# Design review: a minibinder for a protein tyrosine phosphatase

The starting design was a 94-residue helical minibinder set against a protein tyrosine phosphatase from Actinomycetota. All structures and binding effects described here came from computation, and none was measured.

Target sequence: MPRGRTELVATVCFLCTGNAARSVMARAMFADRSEGHRAVGAGTLVLEGLPMSQRTRTALAAHGLADPDHRSRQFGPDHVDVDLVVAMEPSHVAWIRRHHPEVAARTASLPRLVRDLPAPDVGDLAARVASLDLSSVEVGDWEEVVDPASGDQADFDECATTLNSLVDVLVALVGPGEG

Starting design: MKEFIKEKAKNPEEVTEKDIKKILKFLLEAAINDNEEDIKMVLELLAKIMKVNKLIDADFLSQIEAILSMKGGKRIDYEDSEDFIEFKKLIKKQ

Modelled complex:
Amino acid sequence: MPRGRTELVATVCFLCTGNAARSVMARAMFADRSEGHRAVGAGTLVLEGLPMSQRTRTALAAHGLADPDHRSRQFGPDHVDVDLVVAMEPSHVAWIRRHHPEVAARTASLPRLVRDLPAPDVGDLAARVASLDLSSVEVGDWEEVVDPASGDQADFDECATTLNSLVDVLVALVGPGEG
Amino acid sequence: MKEFIKEKAKNPEEVTEKDIKKILKFLLEAAINDNEEDIKMVLELLAKIMKVNKLIDADFLSQIEAILSMKGGKRIDYEDSEDFIEFKKLIKKQ
């Protein structure tokens, strides 16, 4: 019987453009399901201090979640020490590589992490992330979490459904923290 | 504000991230003050910037939605802002 692996408490940062939709939903879902890890959200181009949008709030509520204290944050110097940055599309990875190369080795899209992050029994989280060589991998269009581009509620709900499934896998791959 | 907005509209491809944040702040101030003329002026600039810089994604749009929901200092929680509806039409015409 393989022994379960418990990780040191990690901080996972969910990153999108405005910290108002995809990163907000993903962070809330991860925070709800993760055992012992911390989740924060940030954006690449943010007017700080905004609440999440109504459509985001409604989509999140359909999954039984809320985050009334959410205020949008710009990814900046206080985020570079997080253990993992989870991006929603290739352009977010590219933005990190340009503006915060010191965290690029710990940054990948959610779809890439779901595909490639080794299971917890392989090693601790930092070693498993390091094994992916994330600062140099070639990013592709397959790495996009579908953007609810039309701005209609149905697109946000569909995006939330996709994020819900991907985050469940990510939580399992990250593994439980010591709490 | 009006002079800054007019200047940036001349060369939207040269607009920086710092400029975009300032423009979003102007939109917020216009929305809070219920200044329809300023809201429309700023949204027209944002539409040009978004097209040129390929910022048309829901995360950025959601910021604009959140700002416009604060019109008159009151949050509109149950229906779309008319200004946001018109803005979405404007960016689709591009």
């Amino acid at each position: 019987m393989p022994r379960g692996r418990t990780e040191l408490v990690a901080t996972v940062c969910f990153l999108c453009t405005g910290n108002a939709a995809r990163s907000v939903m993903a962070r809330a879902m991860f925070a709800d399901r993760s055992e012992g890890h911390r989740a924060v959200g940030a954006g690449t181009l943010v007017l700080e201090g905004l609440p999440m949008s109504q459509r985001t709030r409604t989509a999140l509520a359909a999954h039984g979640l809320a985050d009334p204290d959410h205020r949008s944050r710009q990814f900046g110097p206080d985020h570079v020490d997080v253990d993992l940055v989870v991006a929603m599309e290739p352009s977010h990875v590219a933005w990190i590589r340009r503006h915060h190369p010191e965290v690029a080795a710990r940054t990948a899209s959610l779809p890439r992490l779901v595909r490639d992050l080794p299971a917890p029994d392989v090693g601790d989280l930092a070693a498993r992330v390091a094994s992916l060589d994330l600062s140099s991998v070639e990013v592709g269009d397959w790495e996009e979490v579908v953007d609810p581009a039309s701005g209609d509620q149905a697109d946000f709900d569909e995006c939330a459904t996709t994020l819900n499934s991907l985050v469940d896998v990510l939580v399992a791959l990250v593994g439980p923290g010591e709490g | 504000m009006k002079e800054f907005i007019k200047e940036k509209a001349k060369n939207p491809e040269e607009v920086t991230e710092k400029d975009i944040k300032k423009i979003l702040k102007f939109l917020l101030e216009a929305a809070i003050n219920d200044n329809e003329e300023d809201i429309k002026m700023v949204l027209e600039l944002l539409a040009k910037i978004m097209k040129v810089n390929k910022l048309i994604d829901a995360d950025f749009l959601s910021q604009i939605e959140a700002i416009l929901s604060m019109k008159g200092g009151k949050r509109i929680d149950y229906e779309d802002s008319e200004d946001f509806i018109e803005f979405k039409k404007l960016i689709k015409k591009q």

The binder's helix 4 formed the middle of the interface. Its D59 sat against target C16 and T17 and paired with R22, while its Q63 hydrogen-bonded to the backbone of target L45 and L47. Helix 2 lay along that same target loop, and binder E65, D77 and D80 formed salt bridges with target R55 or R57.

Each round made substitutions in the baseline, the best binder up to that point, and was compared with it.

## Round 1: I67Y

Binder I67, in helix 4, rested against target L50. With tyrosine there, the design scored far below the baseline and could not be placed reliably on the target. The larger, polar-tipped ring may have fitted poorly against the leucine.

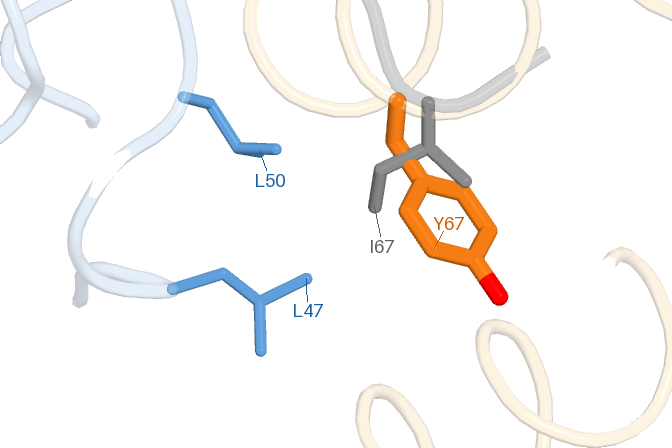
I67Y near target L47 and L50, with the old side chain gray, the new one orange and target residues blue. Each close-up shows one of several predicted models, with close polar atoms joined by dashes; the text goes by what most predictions agree on, which may be fewer bonds.

## Round 2: A58I

At the start of helix 4, binder A58 touched target P148 and made a backbone hydrogen bond to D147. The variant was predicted to bind more tightly and became the baseline. Isoleucine reached target A21, R22, F156 and C159, probably filling a largely nonpolar pocket that alanine was too short to use. Binder S62 also gained hydrogen bonds to target A20, S53 and T56.

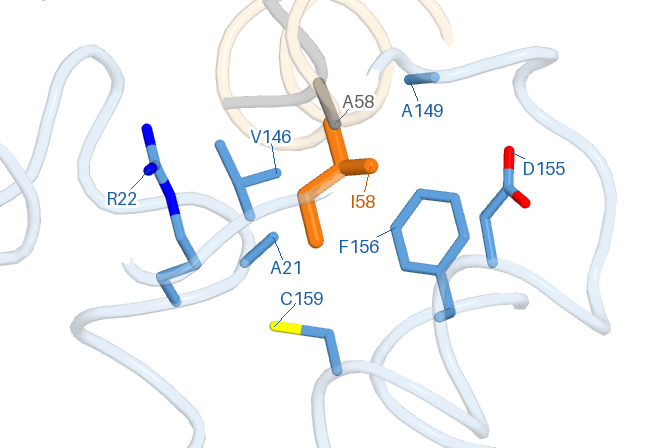
A58I with target A21, R22, F156 and C159.

## Round 3: E17L

Binder E17, in helix 2, leaned on target L45 and hydrogen-bonded to W95. Predicted binding was much weaker with leucine. The L45 contact survived but the hydrogen bond did not. A polar group may suit this spot, though that loss alone hardly explains so large a drop.

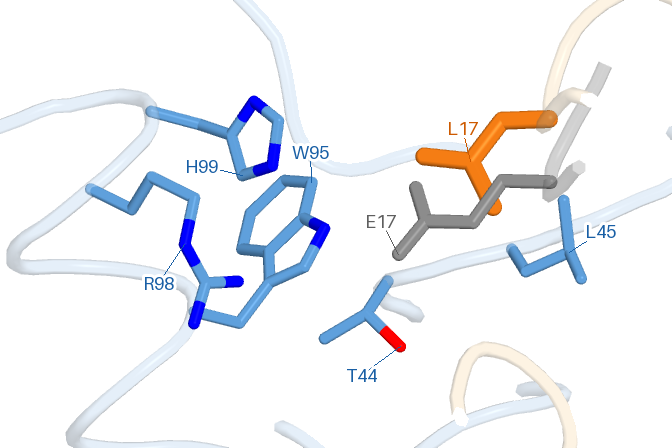
E17L with target L45, W95 and H99.

## Round 4: I20D, K25Y and D77Q

In helix 2, binder I20 contacted target L45 and K25 grazed L47, while loop residue D77 paired with target R57. The combination scored far below the baseline and yielded no dependable complex. Placing a charge against a leucine or removing the salt bridge could have been costly, but the substitutions were not tested separately.

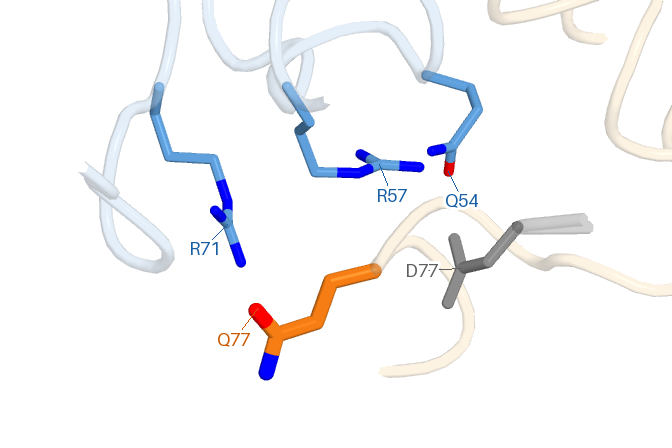
D77Q near target Q54 and R57, with the variant laid onto the earlier design's pose.

## Round 5: I56S, S62A and Y78N

Binder loop residues I56 and Y78 only brushed target A149 and Q54, respectively. S62, in helix 4, sat against target A20 and F156 and hydrogen-bonded to A20, S53 and T56. This design scored above the baseline, and all three substitutions were carried forward.

S56 made a backbone-to-backbone hydrogen bond with target A149, and N78 a backbone hydrogen bond with Q54. A62 kept the nonpolar contacts without serine's hydrogen bonds, and binder E65 gained a bond to the target R55 backbone. The loops may have settled closer, though no single substitution can be credited.

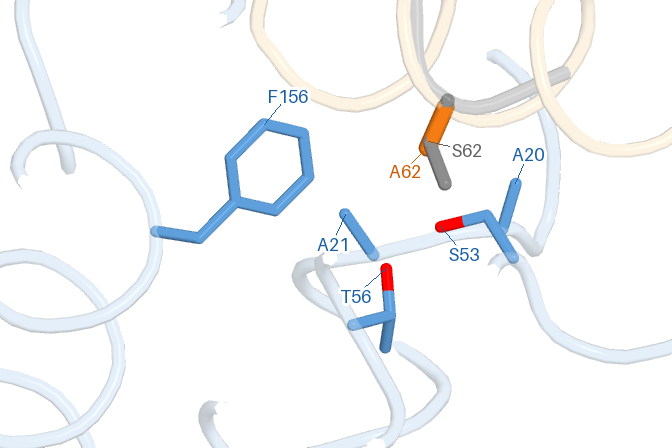
S62A with target A20, S53, T56 and F156.

## Round 6: D59N, N78L and F84Y

Binder D59 nestled against target C16, T17 and R22, with backbone-directed hydrogen bonds and a salt bridge to R22. N78 had its bond to target Q54, and F84, in helix 5, skimmed R55 and G151. Together, the substitutions were predicted to weaken binding greatly.

N59 only grazed target T17 and D147, and binder D57 also lost its pairing with R22. L78 touched target Q54 and Y84 hydrogen-bonded to R55. Losing the negative charge at 59 was the likeliest cause, although it was not isolated.

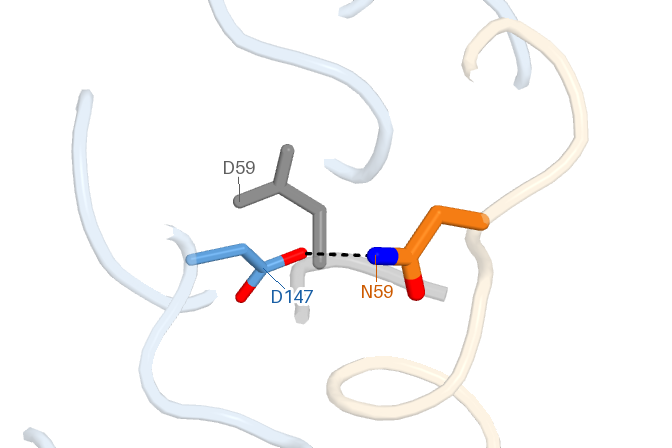
D59N near target D147, with the old binder laid onto the new pose.

## Round 7: D57R

In the loop before helix 4, binder D57 hydrogen-bonded to target T17 and paired with R22, despite lying near the acidic E89. The arginine variant scored below the baseline. Its contacts shifted to target D147 and A149, which apparently did not make up for replacing an attraction to R22 with a second positive charge.

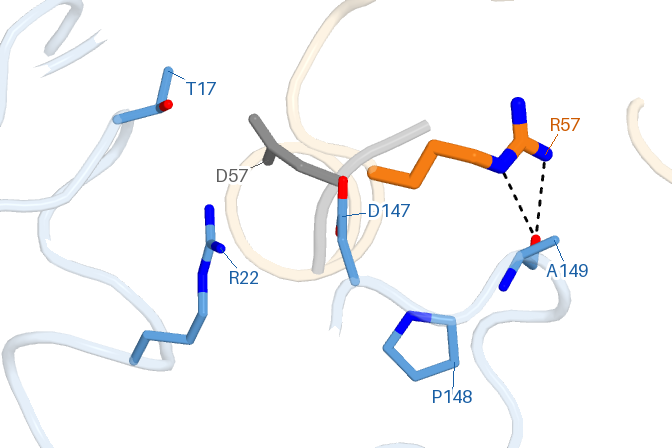
D57R with target T17, R22, D147 and A149.

## Round 8: I91V

Binder I91, in helix 5, made only glancing contact with target S150. Valine left predicted binding about the same, and the baseline stood. The shorter side chain had no consistent partner, suggesting that the original contact contributed little.

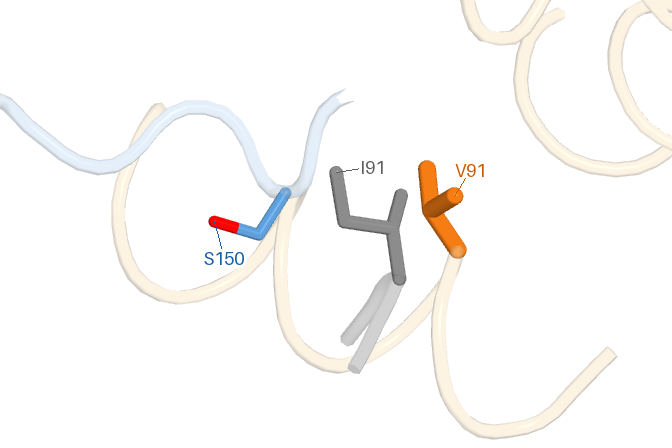
I91V beside target S150.

## Round 9: K21Y, A62L and F84I

Binder K21, in helix 2, lay on target L45 and hydrogen-bonded to Q74. A62 sat against target A20 and F156, and F84 lightly touched R55 and G151. The variant fell far below the baseline, with no trustworthy placement. Leucine might have crowded the space at 62, but either other substitution could also have contributed.

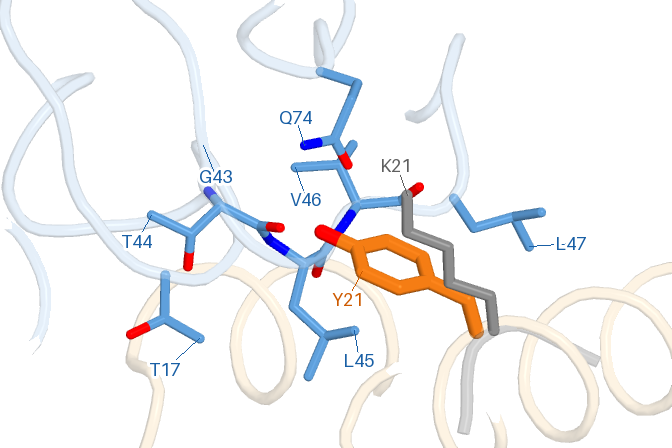
K21Y near target L45, V46 and Q74, with the variant laid onto the earlier design's pose.

## Round 10: R75V

Binder loop residue R75 rested on target P51, near the similarly charged R71. The variant scored about level with the baseline and was not kept. Valine only brushed P51, so reduced contact may have offset any relief from repulsion, or neither mattered much.

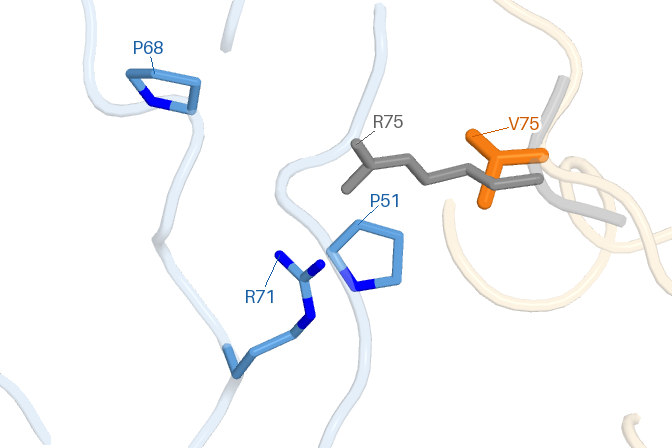
R75V with target P51 and R71.

## Round 11: N78D

Binder N78 had a backbone hydrogen bond to target Q54. Aspartate made no appreciable difference to predicted binding, and asparagine stayed. D78 lost that bond and merely grazed target R55, which suggested that the bond was dispensable.

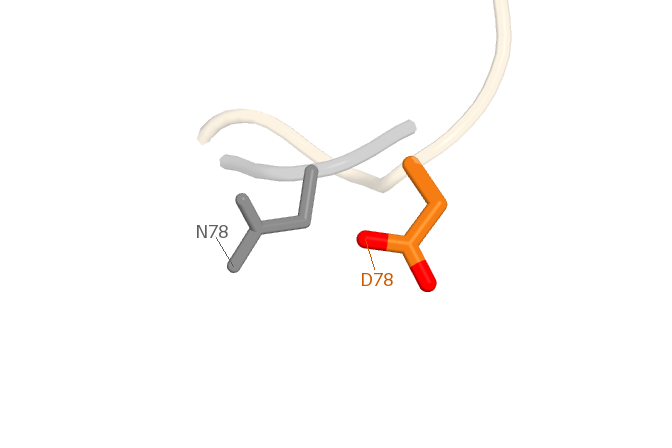
N78D, with the old binder laid onto the new pose and no target residue close enough to draw.

## Round 12: L24M and D57R

Binder L24, in helix 2, touched target L47, while D57 engaged T17 and R22. The pair was predicted to bind more weakly than the baseline. Methionine kept the L47 contact, and the arginine again turned to target D147 and A149. Since D57R alone had done similarly, the charge reversal probably accounted for the decline.

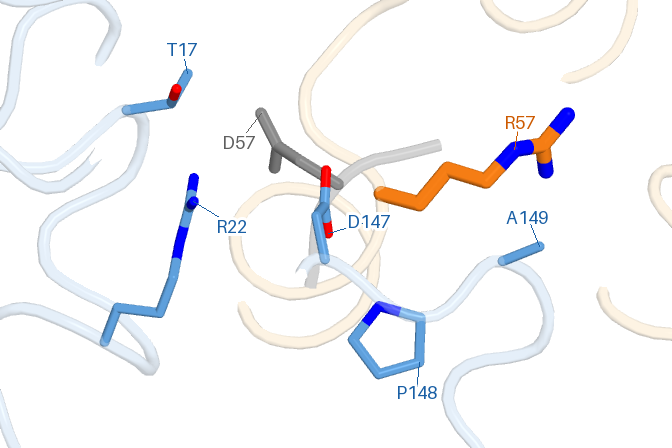
D57R with target T17, R22, D147 and A149.

## Round 13: A62L and Q63V

Binder A62 faced target A20 and F156, and its neighbor Q63 touched L50 and hydrogen-bonded to the backbone of L45 and L47. The design scored far below the baseline, and its position on the target was uncertain. Valine cannot supply glutamine's side-chain hydrogen bonds. A62L had also featured in round 9, making crowding plausible, though it was never tried alone.

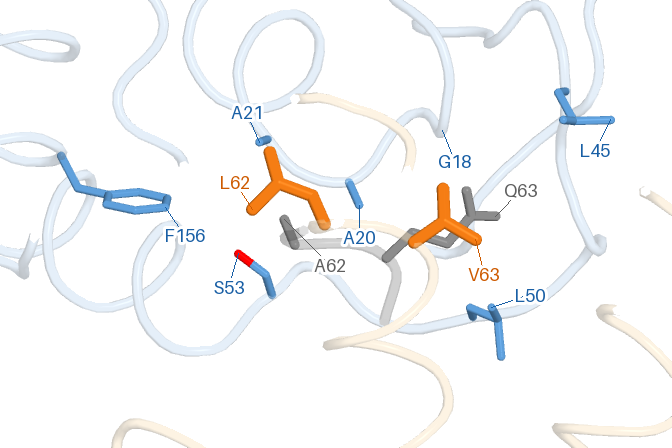
A62L and Q63V with target A20, L45, L50 and F156.

## Round 14: I58K

Binder I58 was surrounded by target A21, R22, A149, D155, F156 and C159. With lysine, the design was predicted to bind far more weakly. K58 lay outside the pocket, forming a salt bridge with target E89 and a backbone hydrogen bond with D147. A positive charge probably could not settle among nonpolar residues next to R22.

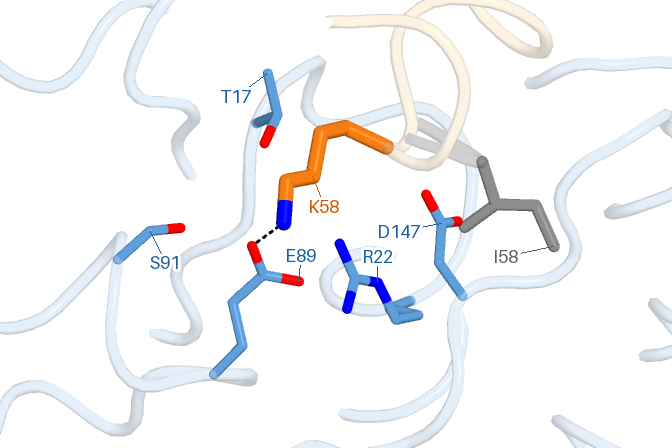
I58K with target R22, E89 and D147, with the old binder laid onto the new pose.

## Round 15: K21H

Binder K21 contacted target L45 and hydrogen-bonded to Q74. Histidine scored much the same as the baseline and was not adopted. It bonded to the backbone of target V46 and touched L47, perhaps an even trade. Binder E17 lost its bond to target W95 here too, further reason to doubt that this bond alone explained round 3.

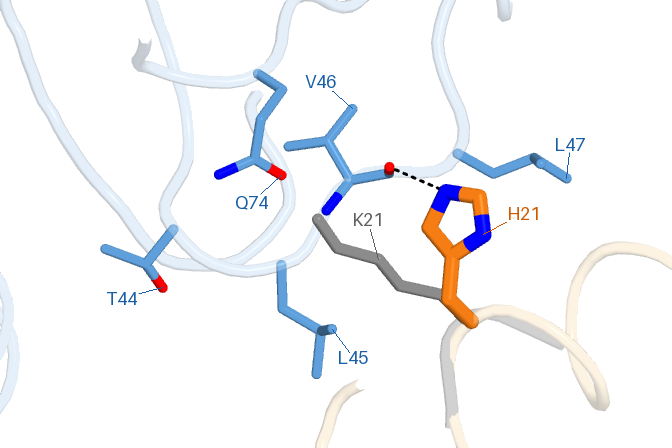
K21H with target L45, V46, L47 and Q74.

## Round 16: L45A and L61I

The binder's own L45, in helix 3, had no regular contact with the target, while L61, in helix 4, touched target A149. The variant was predicted to bind more tightly, so both substitutions entered the baseline. A45 likewise had no regular partner, and I61 added target G151 to the A149 contact. The branched side chain may have fitted this loop better, but an indirect effect of L45A could not be excluded.

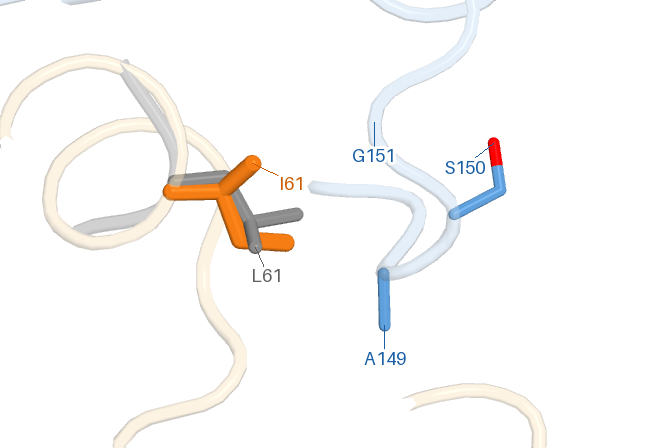
L61I with target A149, S150 and G151.

## Round 17: I58K

In the updated baseline, binder I58 still contacted target A21, R22, D155, F156 and C159. Lysine again scored far below it. This time K58 only skimmed target D147, and binder K92 lost its salt bridge with target D152. The vacated pocket, common to both lysine variants, was the likely cause.

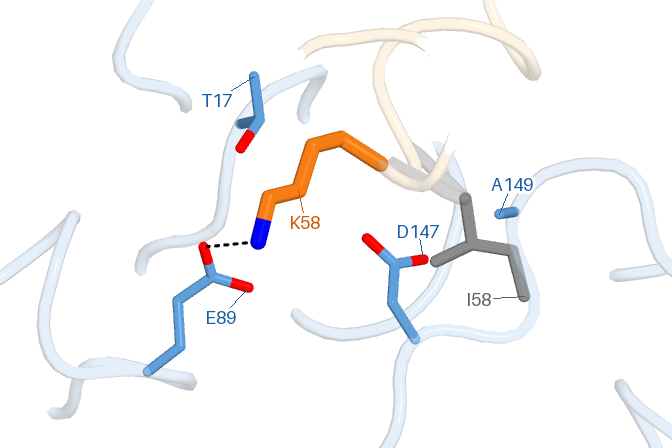
I58K with target T17, E89, D147 and A149, with the old binder laid onto the new pose.

## Round 18: L24M, K25Q and V52A

Binder L24 lay against target L47, K25 grazed it, and V52, in helix 3, had no lasting target contact. Predicted binding was essentially unchanged, and the baseline was retained. M24 and Q25 both touched target L47, while A52 still had no steady partner. This edge of the interface appeared to tolerate modest changes.

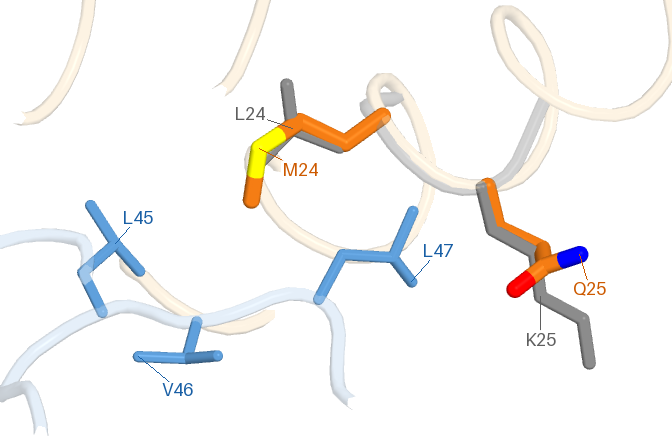
L24M and K25Q with target L45, V46 and L47.

## The final design and what the target favors

The best design came from round 16 and carried L45A, I56S, A58I, L61I, S62A and Y78N. It was predicted to bind far more tightly than the starting design, with a confidently modelled interface.

Final design: MKEFIKEKAKNPEEVTEKDIKKILKFLLEAAINDNEEDIKMVLEALAKIMKVNKLSDIDFIAQIEAILSMKGGKRIDNEDSEDFIEFKKLIKKQ

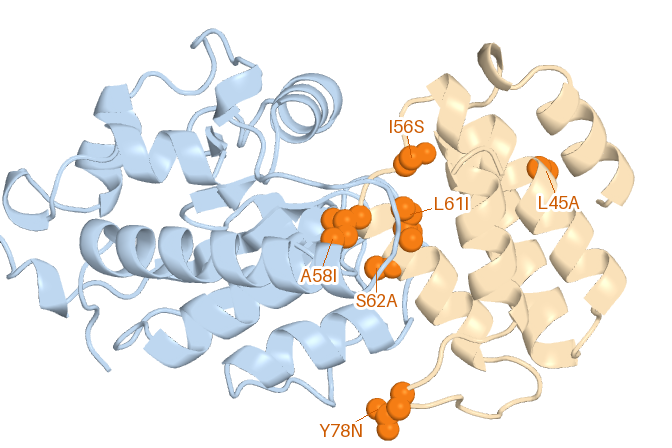
The final complex, with the target pale blue, the binder pale orange and side chains that differ from the start shown as orange spheres.

The predictions favored an interface built around helix 4. The clearest preference was for a nonpolar side chain at binder position 58, where isoleucine filled the pocket of target A21, R22, F156 and C159. They also favored aspartate at 57 and, on less direct evidence, at 59, both facing target T17 and R22. Positive charge at 57 or 58 was disfavored.

Further along the helix, the best design had isoleucine at 61 against target A149 and G151, a small residue at 62 against A20 and F156, and glutamine at 63 bonding to the L45 and L47 backbone. These choices rested on combined substitutions, whereas isoleucine over tyrosine at 67 was a direct comparison.

On the flanks, the predictions favored glutamate over leucine at binder 17 and, tentatively, a nonpolar residue at 20 against target L45. The final binder also paired E65 and D80 with target R55, and K88 and K92 with D152, though those residues were never varied. Binder positions 21, 24, 25, 75, 78 and 91 accepted some substitutions with little predicted effect, leaving more freedom at the rim than in the center.